# Mutating a helical minibinder against a Streptomyces nucleic acid-binding protein

The starting design is a 90-residue helical minibinder that lies across several helices of its target, a nucleic acid-binding protein from Streptomyces.

Target: MSTDFPDDLVQLQRDLHATTADLKAFLDQHPGSPEPTDGWTDRPGEGYWRDRQREPSPGWSDDDKAREQELRQQLLDLIDQVHTHPYWESLTGPDLVKARMKLKHVDDEPDEG

Starting binder: QEEEESEEERYRRRLRRAIRRLRRLIRRALREVGLSRRQREILRRILRLSREDESFYSLAMLKLLKQFQEEVGGRDDLREVLDIMEELLT

Structure prediction before any mutation:
């Protein structure tokens, strides 16, 4: 009746969602580029061809660069663990696709009427 | 009271839109002169596999994400591609 996922797989998916949120919040607080740039006003063919320039970026501190790299590595490790989890080996075809989609909604429950 | 579309259907729409955007960004990147041969190969394989929506559940696409992050993860001009890949595989 219900799809029962192993507890560790559910934990991995929840950690994936949390790490994605942490990365987005981090990037929102750090506009600009991780590496210093001089900015450009005359680079033809770029996506901002009408804009006078891209603002110079002072770059990020070493701690901030390391934090982004850490978050992206955590995310990749979690994605890897979800995709390679043994649970999926027992499922094929449409059942596998349906189960993968259900896992993405594991925390979704209707709670308003 | 109308029943809303399932969250799975809503997710599929976002998935398809993200895949179209990913493909457009990759095609633009492949026209860049500043990509190494290895970087081009990784992007071309992502582009080929992304024609099937379900490829984002595959181990082949996961391997390409790992290679992409390793080879291009520091390039600011390709971070949106990385962001979309991560979202699609999450």
């Amino acid at each position: 009746m219900s799809t029962d996922f192993p507890d560790d797989l559910v934990q991995l998916q929840r950690d994936l969602h949390a790490t994605t949120a942490d990365l987005k919040a981090f990037l929102d607080q750090h506009p600009g580029s991780p590496e210093p740039t001089d900015g450009w006003t005359d680079r033809p063919g770029e996506g901002y061809w009408r804009d006078r320039q891209r603002e110079p970026s002072p770059g990020w501190s070493d701690d901030d660069k390391a934090r982004e790299q850490e978050l992206r590595q955590q995310l990749l490790d979690l994605i890897d663990q979800v995709h390679t989890h043994p649970y999926w080996e027992s499922l094929t075809g449409p059942d596998l696709v349906k189960a993968r989609m259900k896992l993405k909604h594991v925390d979704d429950e209707p709670d308003e009427g | 009271q109308e029943e809303e579309e399932s969250e799975e259907e809503r997710y599929r729409r976002r998935l398809r839109r993200a895949i179209r955007r990913l493909r457009r960004l990759i095609r633009r990147a492949l026209r860049e002169v500043g990509l190494s041969r290895r970087q081009r190969e990784i992007l071309r394989r992502i582009l080929r596999l992304s024609r099937e929506d379900e490829s984002f559940y595959s181990l082949a696409m996961l391997k390409l994400l790992k290679q992409f992050q390793e080879e291009v993860g520091g390039r600011d001009d390709l971070r949106e591609v990385l962001d979309i890949m991560e979202e699609l595989l999450t």

Binder helices 1 and 3 meet the target's Val97 to Lys104 stretch, helix 4 rests on target Leu76, Asp80 and His83, and helix 5 forms salt bridges with target Glu68 and Arg72. Every structure and binding verdict here comes from computation rather than experiment.

## Round 1: E7M/R79Q

Binder Glu7 grazes target His105, while binder Arg79 packs on target Pro34 and pairs with Glu68, close to the like-charged Arg72. The variant scores far below the start. Met7 reaches target Met101 and Gln79 hydrogen-bonds to Arg72, but these apparently cannot replace the lost salt bridge and packing.

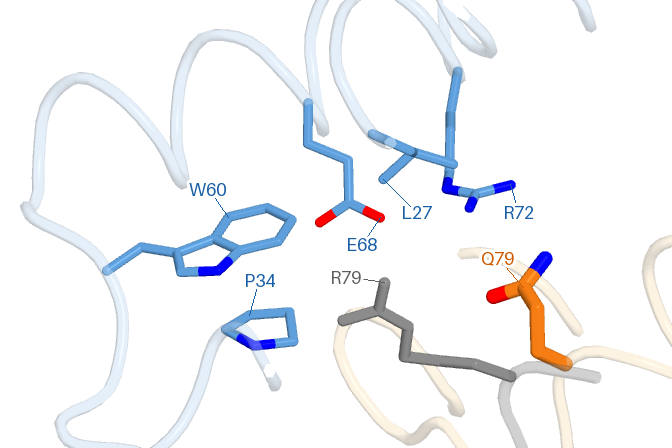
R79Q near target Pro34, Glu68 and Arg72, with the old side chain gray, the new one orange and target residues blue. Only one of the repeated predictions is pictured each time, with dashes for its possible hydrogen bonds; the text goes by what most predictions agree on, which may be fewer bonds.

## Round 2: R79I/E86D/L89F

Alongside Arg79, helix 5 changes at Glu86, which pairs with target Arg72 and touches Leu75, and at Leu89, which lies on target Ile79 and His83. The set is predicted to be strongly deleterious. No reliable pose emerges, so the blame cannot be divided.

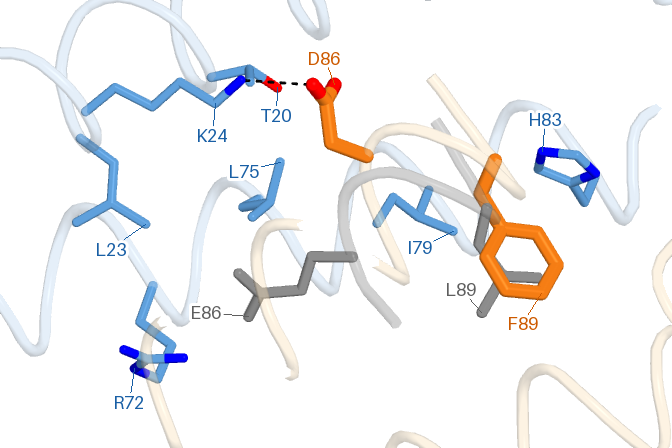
L89F and E86D near target Arg72, Leu75, Ile79 and His83.

## Round 3: R12K/K66P/R79E

Binder Arg12 brushes target Met101, Lys66 packs on target Leu76 and pairs with Asp80, and Arg79 pairs with target Glu68. Predicted binding weakens sharply, and the model cannot place the binder with confidence. Proline may disrupt helix 4, and Glu79 would face another acid.

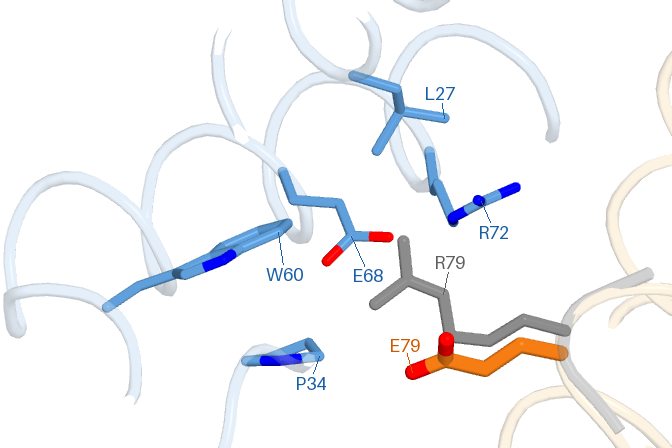
R79E, overlaid on the earlier pose, near target Pro34, Glu68 and Arg72.

## Round 4: Q69L/R79L

Leucine replaces both binder Gln69, which skims target Arg72, Gln73 and Leu76, and Arg79, the partner of target Glu68. This scores far below the start, again with an uncertain pose. Greasy side chains plausibly suit this charged patch poorly.

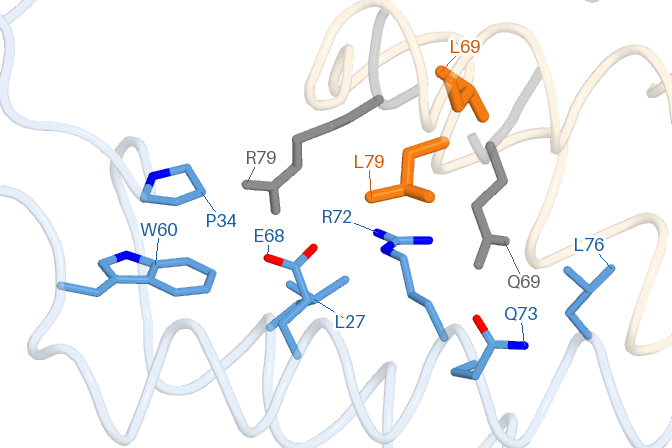
R79L and Q69L, overlaid on the earlier pose, near target Glu68, Arg72 and Leu76.

## Round 5: E8A/E54D/L89V

Binder Glu8 rests on target Met101, Glu54 grazes Val97, and Leu89 spans Ile79 and His83. Shortening all three is predicted to weaken binding. The pose shifts, Ala8 meets target Lys98, and Val89 keeps only Ile79. Binder Phe56 and Leu59 also leave target His83, which may explain the drop.

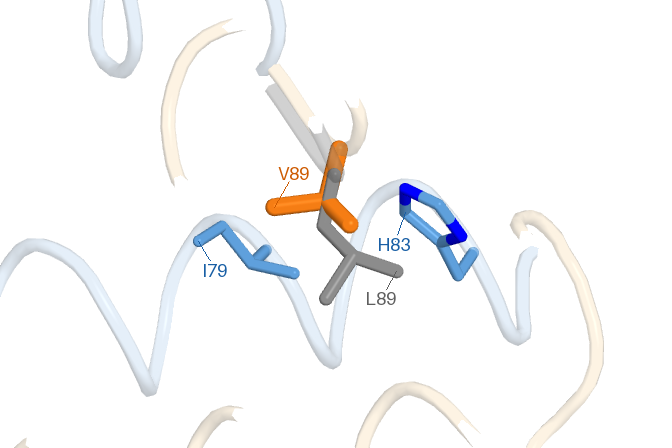
L89V beside target Ile79 and His83.

## Round 6: E7W/L65R

Binder Glu7 sits at the edge of target His105, and Leu65 packs on target Leu76. The pair is predicted to be deleterious. Trp7 gains target Lys102 and His105, but Arg65, though still on Leu76, brings a positive charge near target Arg72, where repulsion is likely.

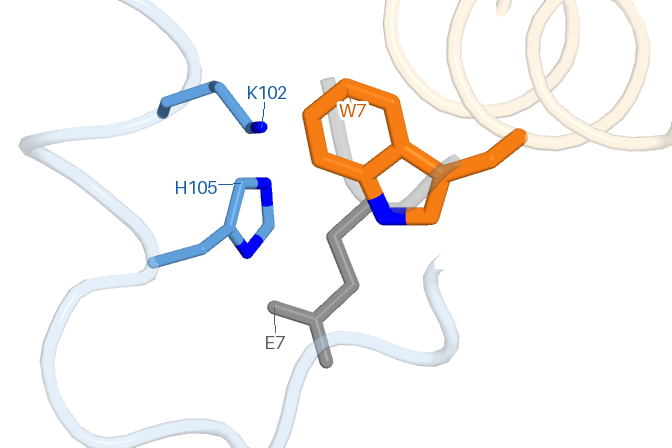
E7W near target Lys102 and His105, with the old binder overlaid on the new pose.

## Round 7: E7I/Y57F

Binder Glu7 has only its faint contact with target His105, and Tyr57 lies on target Val97 and Arg100. This variant scores above the start and becomes the best design so far. Ile7 packs on His105, while Phe57 adds target Met101 and Lys104. Extra nonpolar packing probably helps, though the credit cannot be split.

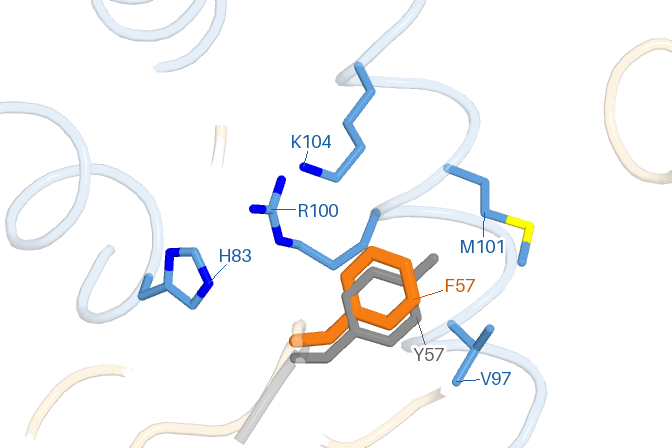
Y57F among target Val97, Arg100, Met101 and Lys104.

## Round 8: L65I/K66V

Binder Leu65 and Lys66 both cover target Leu76, and Lys66 also pairs with Asp80. The mutations are predicted to weaken binding greatly. The pose moves, Ile65 loses steady contact, and Val66 keeps only Leu76. The missing salt bridge may matter, as may the poor helix propensity of beta-branched residues.

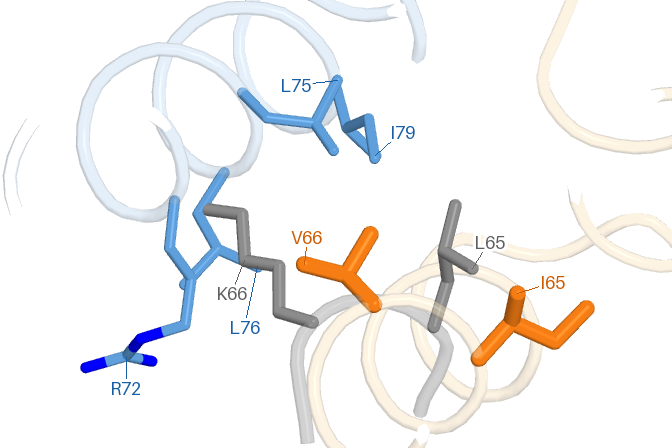
K66V and L65I near target Leu76 and Ile79, with the old binder overlaid on the new pose.

## Round 9: S58N/L62F/L65Q

Binder Ser58 brushes target His83, Leu62 lies across Ile79, Asp80 and His83, and Leu65 covers Leu76. The result scores below the best design so far. Asn58 changes little, Phe62 trades His83 for Leu76, and Gln65 makes only light contact. Binder Lys66 loses its bridge to Asp80, perhaps disturbed by the bulky ring.

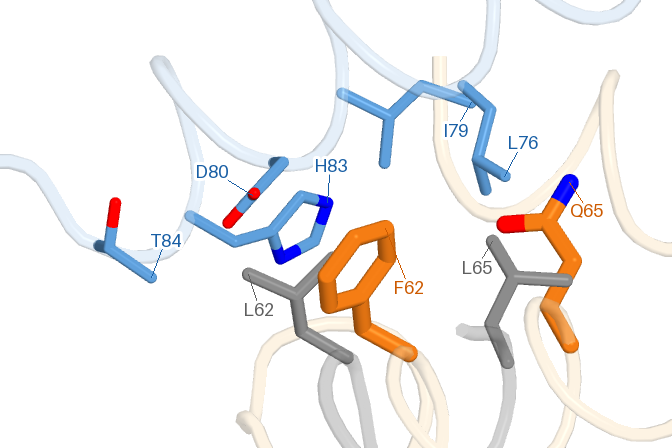
L62F and L65Q facing target Leu76, Ile79, Asp80 and His83.

## Round 10: R79K/L89M

Binder Arg79 engages target Pro34 and Glu68, and Leu89 covers target Ile79 and His83. The swap is predicted to be neutral and is not kept. Lys79 loses Pro34 but holds the salt bridge, and Met89 keeps leucine's partners, suggesting that both preserve the chemistry that matters.

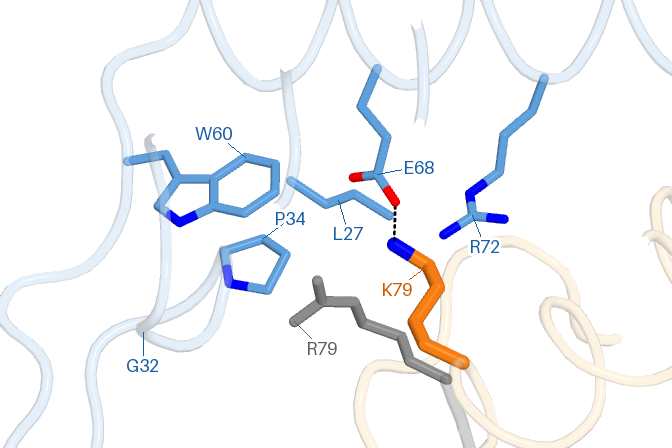
R79K near target Pro34, Glu68 and Arg72.

## Round 11: S58H/E86D

Binder Ser58 lies at the fringe of target His83, while Glu86 reaches target Arg72 and Leu75. The pair scores far below the best design so far. His58 finds no steady partner, and Asp86 loses the salt bridge and only skims Leu75. Aspartate has the same charge but seems too short.

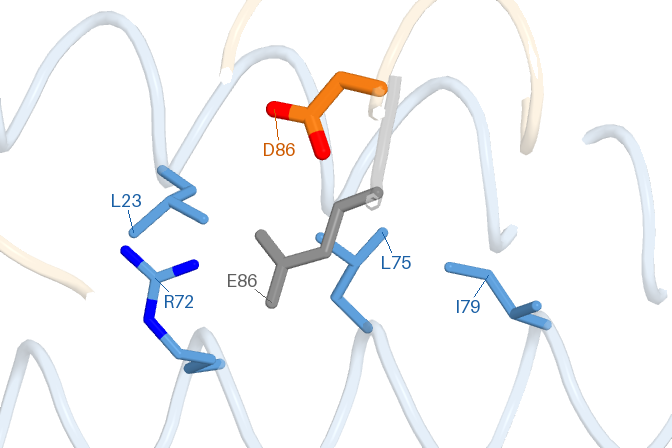
E86D near target Arg72 and Leu75.

## Round 12: R79M/L82W

Binder Arg79 pairs with target Glu68, and Leu82 leans on target Arg72. These mutations are predicted to be highly deleterious. Met79 moves to target Leu27, Trp82 touches Arg72 and Leu76, and helix 1 sheds contacts. Losing the charge pair and adding bulk could both contribute.

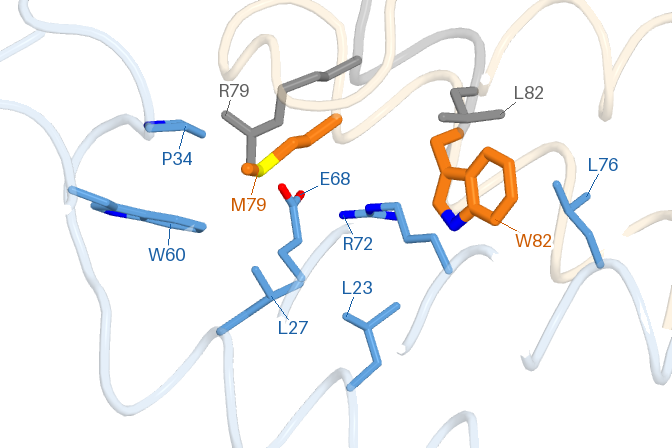
R79M and L82W near target Leu27, Glu68, Arg72 and Leu76.

## Round 13: G74K/L89M

Binder Gly74, in a loop, has no steady target contact, and Leu89 sits on target Ile79 and His83. Together the mutations are predicted to strengthen binding, and both are carried forward. Lys74 grazes target Gln69, Met89 keeps the same partners, and binder Tyr11 gains a hydrogen bond to target Asp108 while losing other packing. The contacts do not clearly explain the gain.

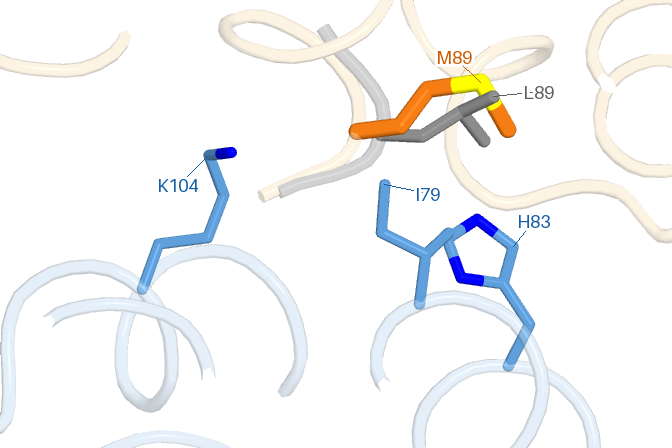
L89M beside target Ile79, His83 and Lys104.

## Round 14: Y11H/L15F/E54V

Binder Tyr11 now touches target His105 and hydrogen-bonds to Asp108, Leu15 packs on Met101, and Glu54 on Val97. The trio is predicted to be beneficial and becomes the best design so far. His11 keeps only His105, Phe15 covers target Met101 and Lys104, and Val54 covers Gly93 and Val97. Broader nonpolar coverage is a likely reason, along with a new salt bridge from binder Asp76 to target Arg54.

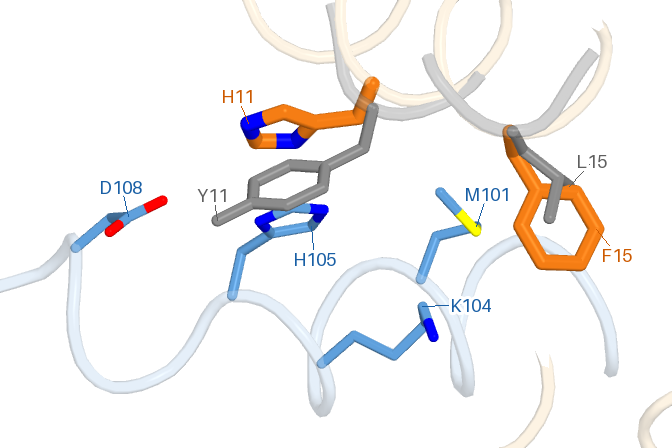
Y11H and L15F near target Met101, Lys104, His105 and Asp108.

## Round 15: H11W/R21M/E32L

Binder His11 rests on target His105, Arg21 brushes target Tyr48, and Glu32 has no steady partner. This scores below the best design so far. Trp11 stays on His105, while Met21 and Leu32 make no lasting contact. Binder Phe57 finds other partners and, with Val54, leaves target Val97, possibly a costly rearrangement.

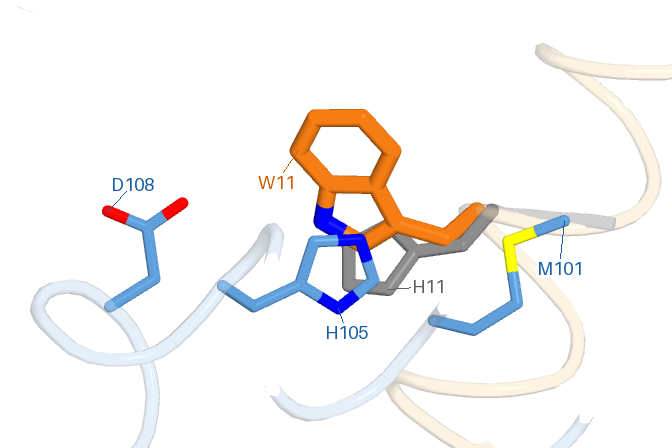
H11W near target Met101, His105 and Asp108.

## Round 16: E80N/D83N

Binder Glu80 and Asp83 form salt bridges with target Arg52 and Arg72, respectively. Removing both charges is predicted to be neutral, and the mutations are not kept. Asn80 disengages, while Asn83 hydrogen-bonds to Arg72. These bridges look dispensable, perhaps because binder Glu86 still pairs with Arg72.

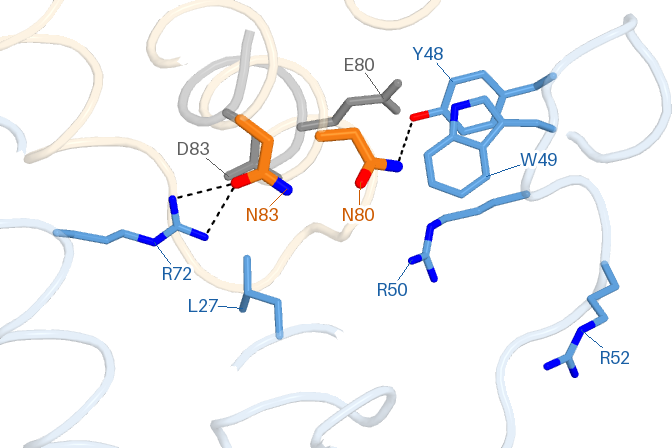
D83N and E80N near target Arg52 and Arg72.

## Round 17: H11Y/R79A/E80I

Binder His11 touches target His105, while Arg79 and Glu80 pair with target Glu68 and Arg52. Predicted binding weakens severely. In a shifted pose, Tyr11 meets target Met101 and Lys104, Ala79 loses contact, and Ile80 only grazes Arg52. Since the Glu80 bridge proved expendable in round 16, Ala79 is the main suspect.

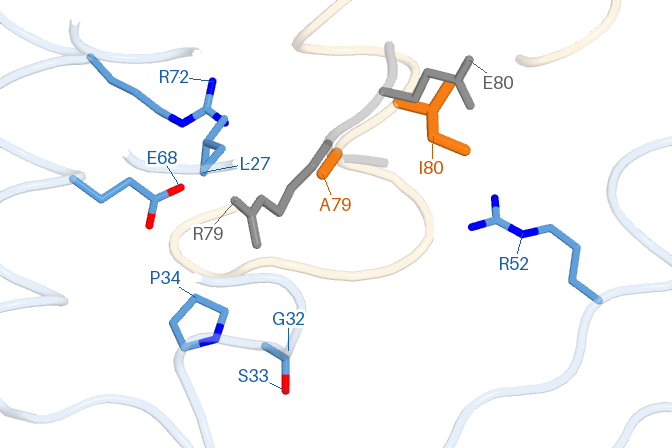
R79A and E80I near target Pro34, Arg52, Glu68 and Arg72.

## Round 18: D53M/L82W

Binder Asp53 packs on target Val97, and Leu82 on target Arg72. The variant scores far below the best design so far. Met53 only skims Val97, Trp82 stays on Arg72, and binder Leu62 loses target His83. As in round 12, tryptophan may be too large, though it is never tested alone.

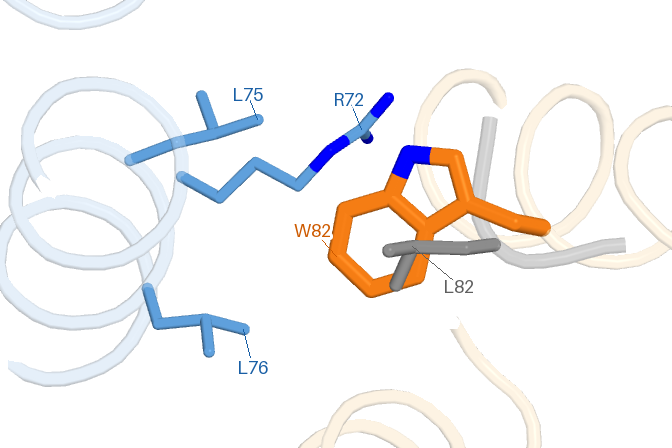
L82W beside target Arg72, Leu75 and Leu76.

## The resulting design

The best design overall comes from round 14 and carries E7I/Y11H/L15F/E54V/Y57F/G74K/L89M. It scores far above the start, with a confidently modelled interface.

Final binder: QEEEESIEERHRRRFRRAIRRLRRLIRRALREVGLSRRQREILRRILRLSREDVSFFSLAMLKLLKQFQEEVGKRDDLREVLDIMEELMT

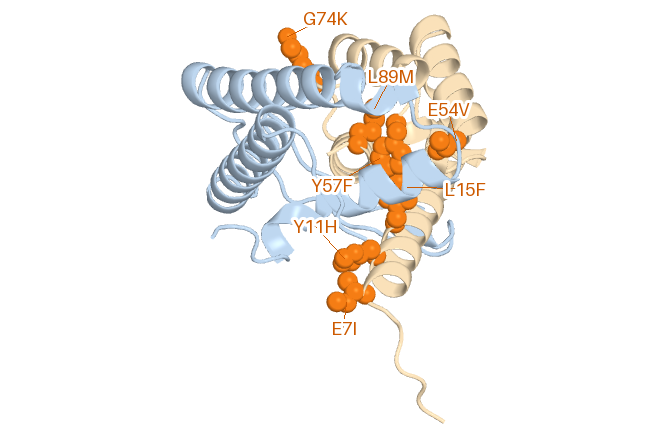
The final complex, with the target pale blue, the binder pale orange and side chains that differ from the start as orange spheres.

## What this target wants

Mutations always came in groups, so single-position lessons are inferences. Over the target's Gly93 to His105 stretch, the predictions favor nonpolar coverage from binder Phe15, Val54 and Phe57. Around target Leu76, Ile79 and His83, they favor leucine at binder positions 62 and 65, and leucine or methionine at 89.

They also favor long, charged side chains: binder Lys66 for target Asp80, Glu86 for target Arg72, and arginine or lysine at 79 for target Glu68. Every variant lacking a positive charge at 79 scores far lower, whereas the acids at binder 80 and 83 appear optional.

On the same predictions, avoid shortening binder residues 86 and 89, placing tryptophan at 82 or arginine at 65, and putting proline or beta-branched residues at 65 or 66 in helix 4.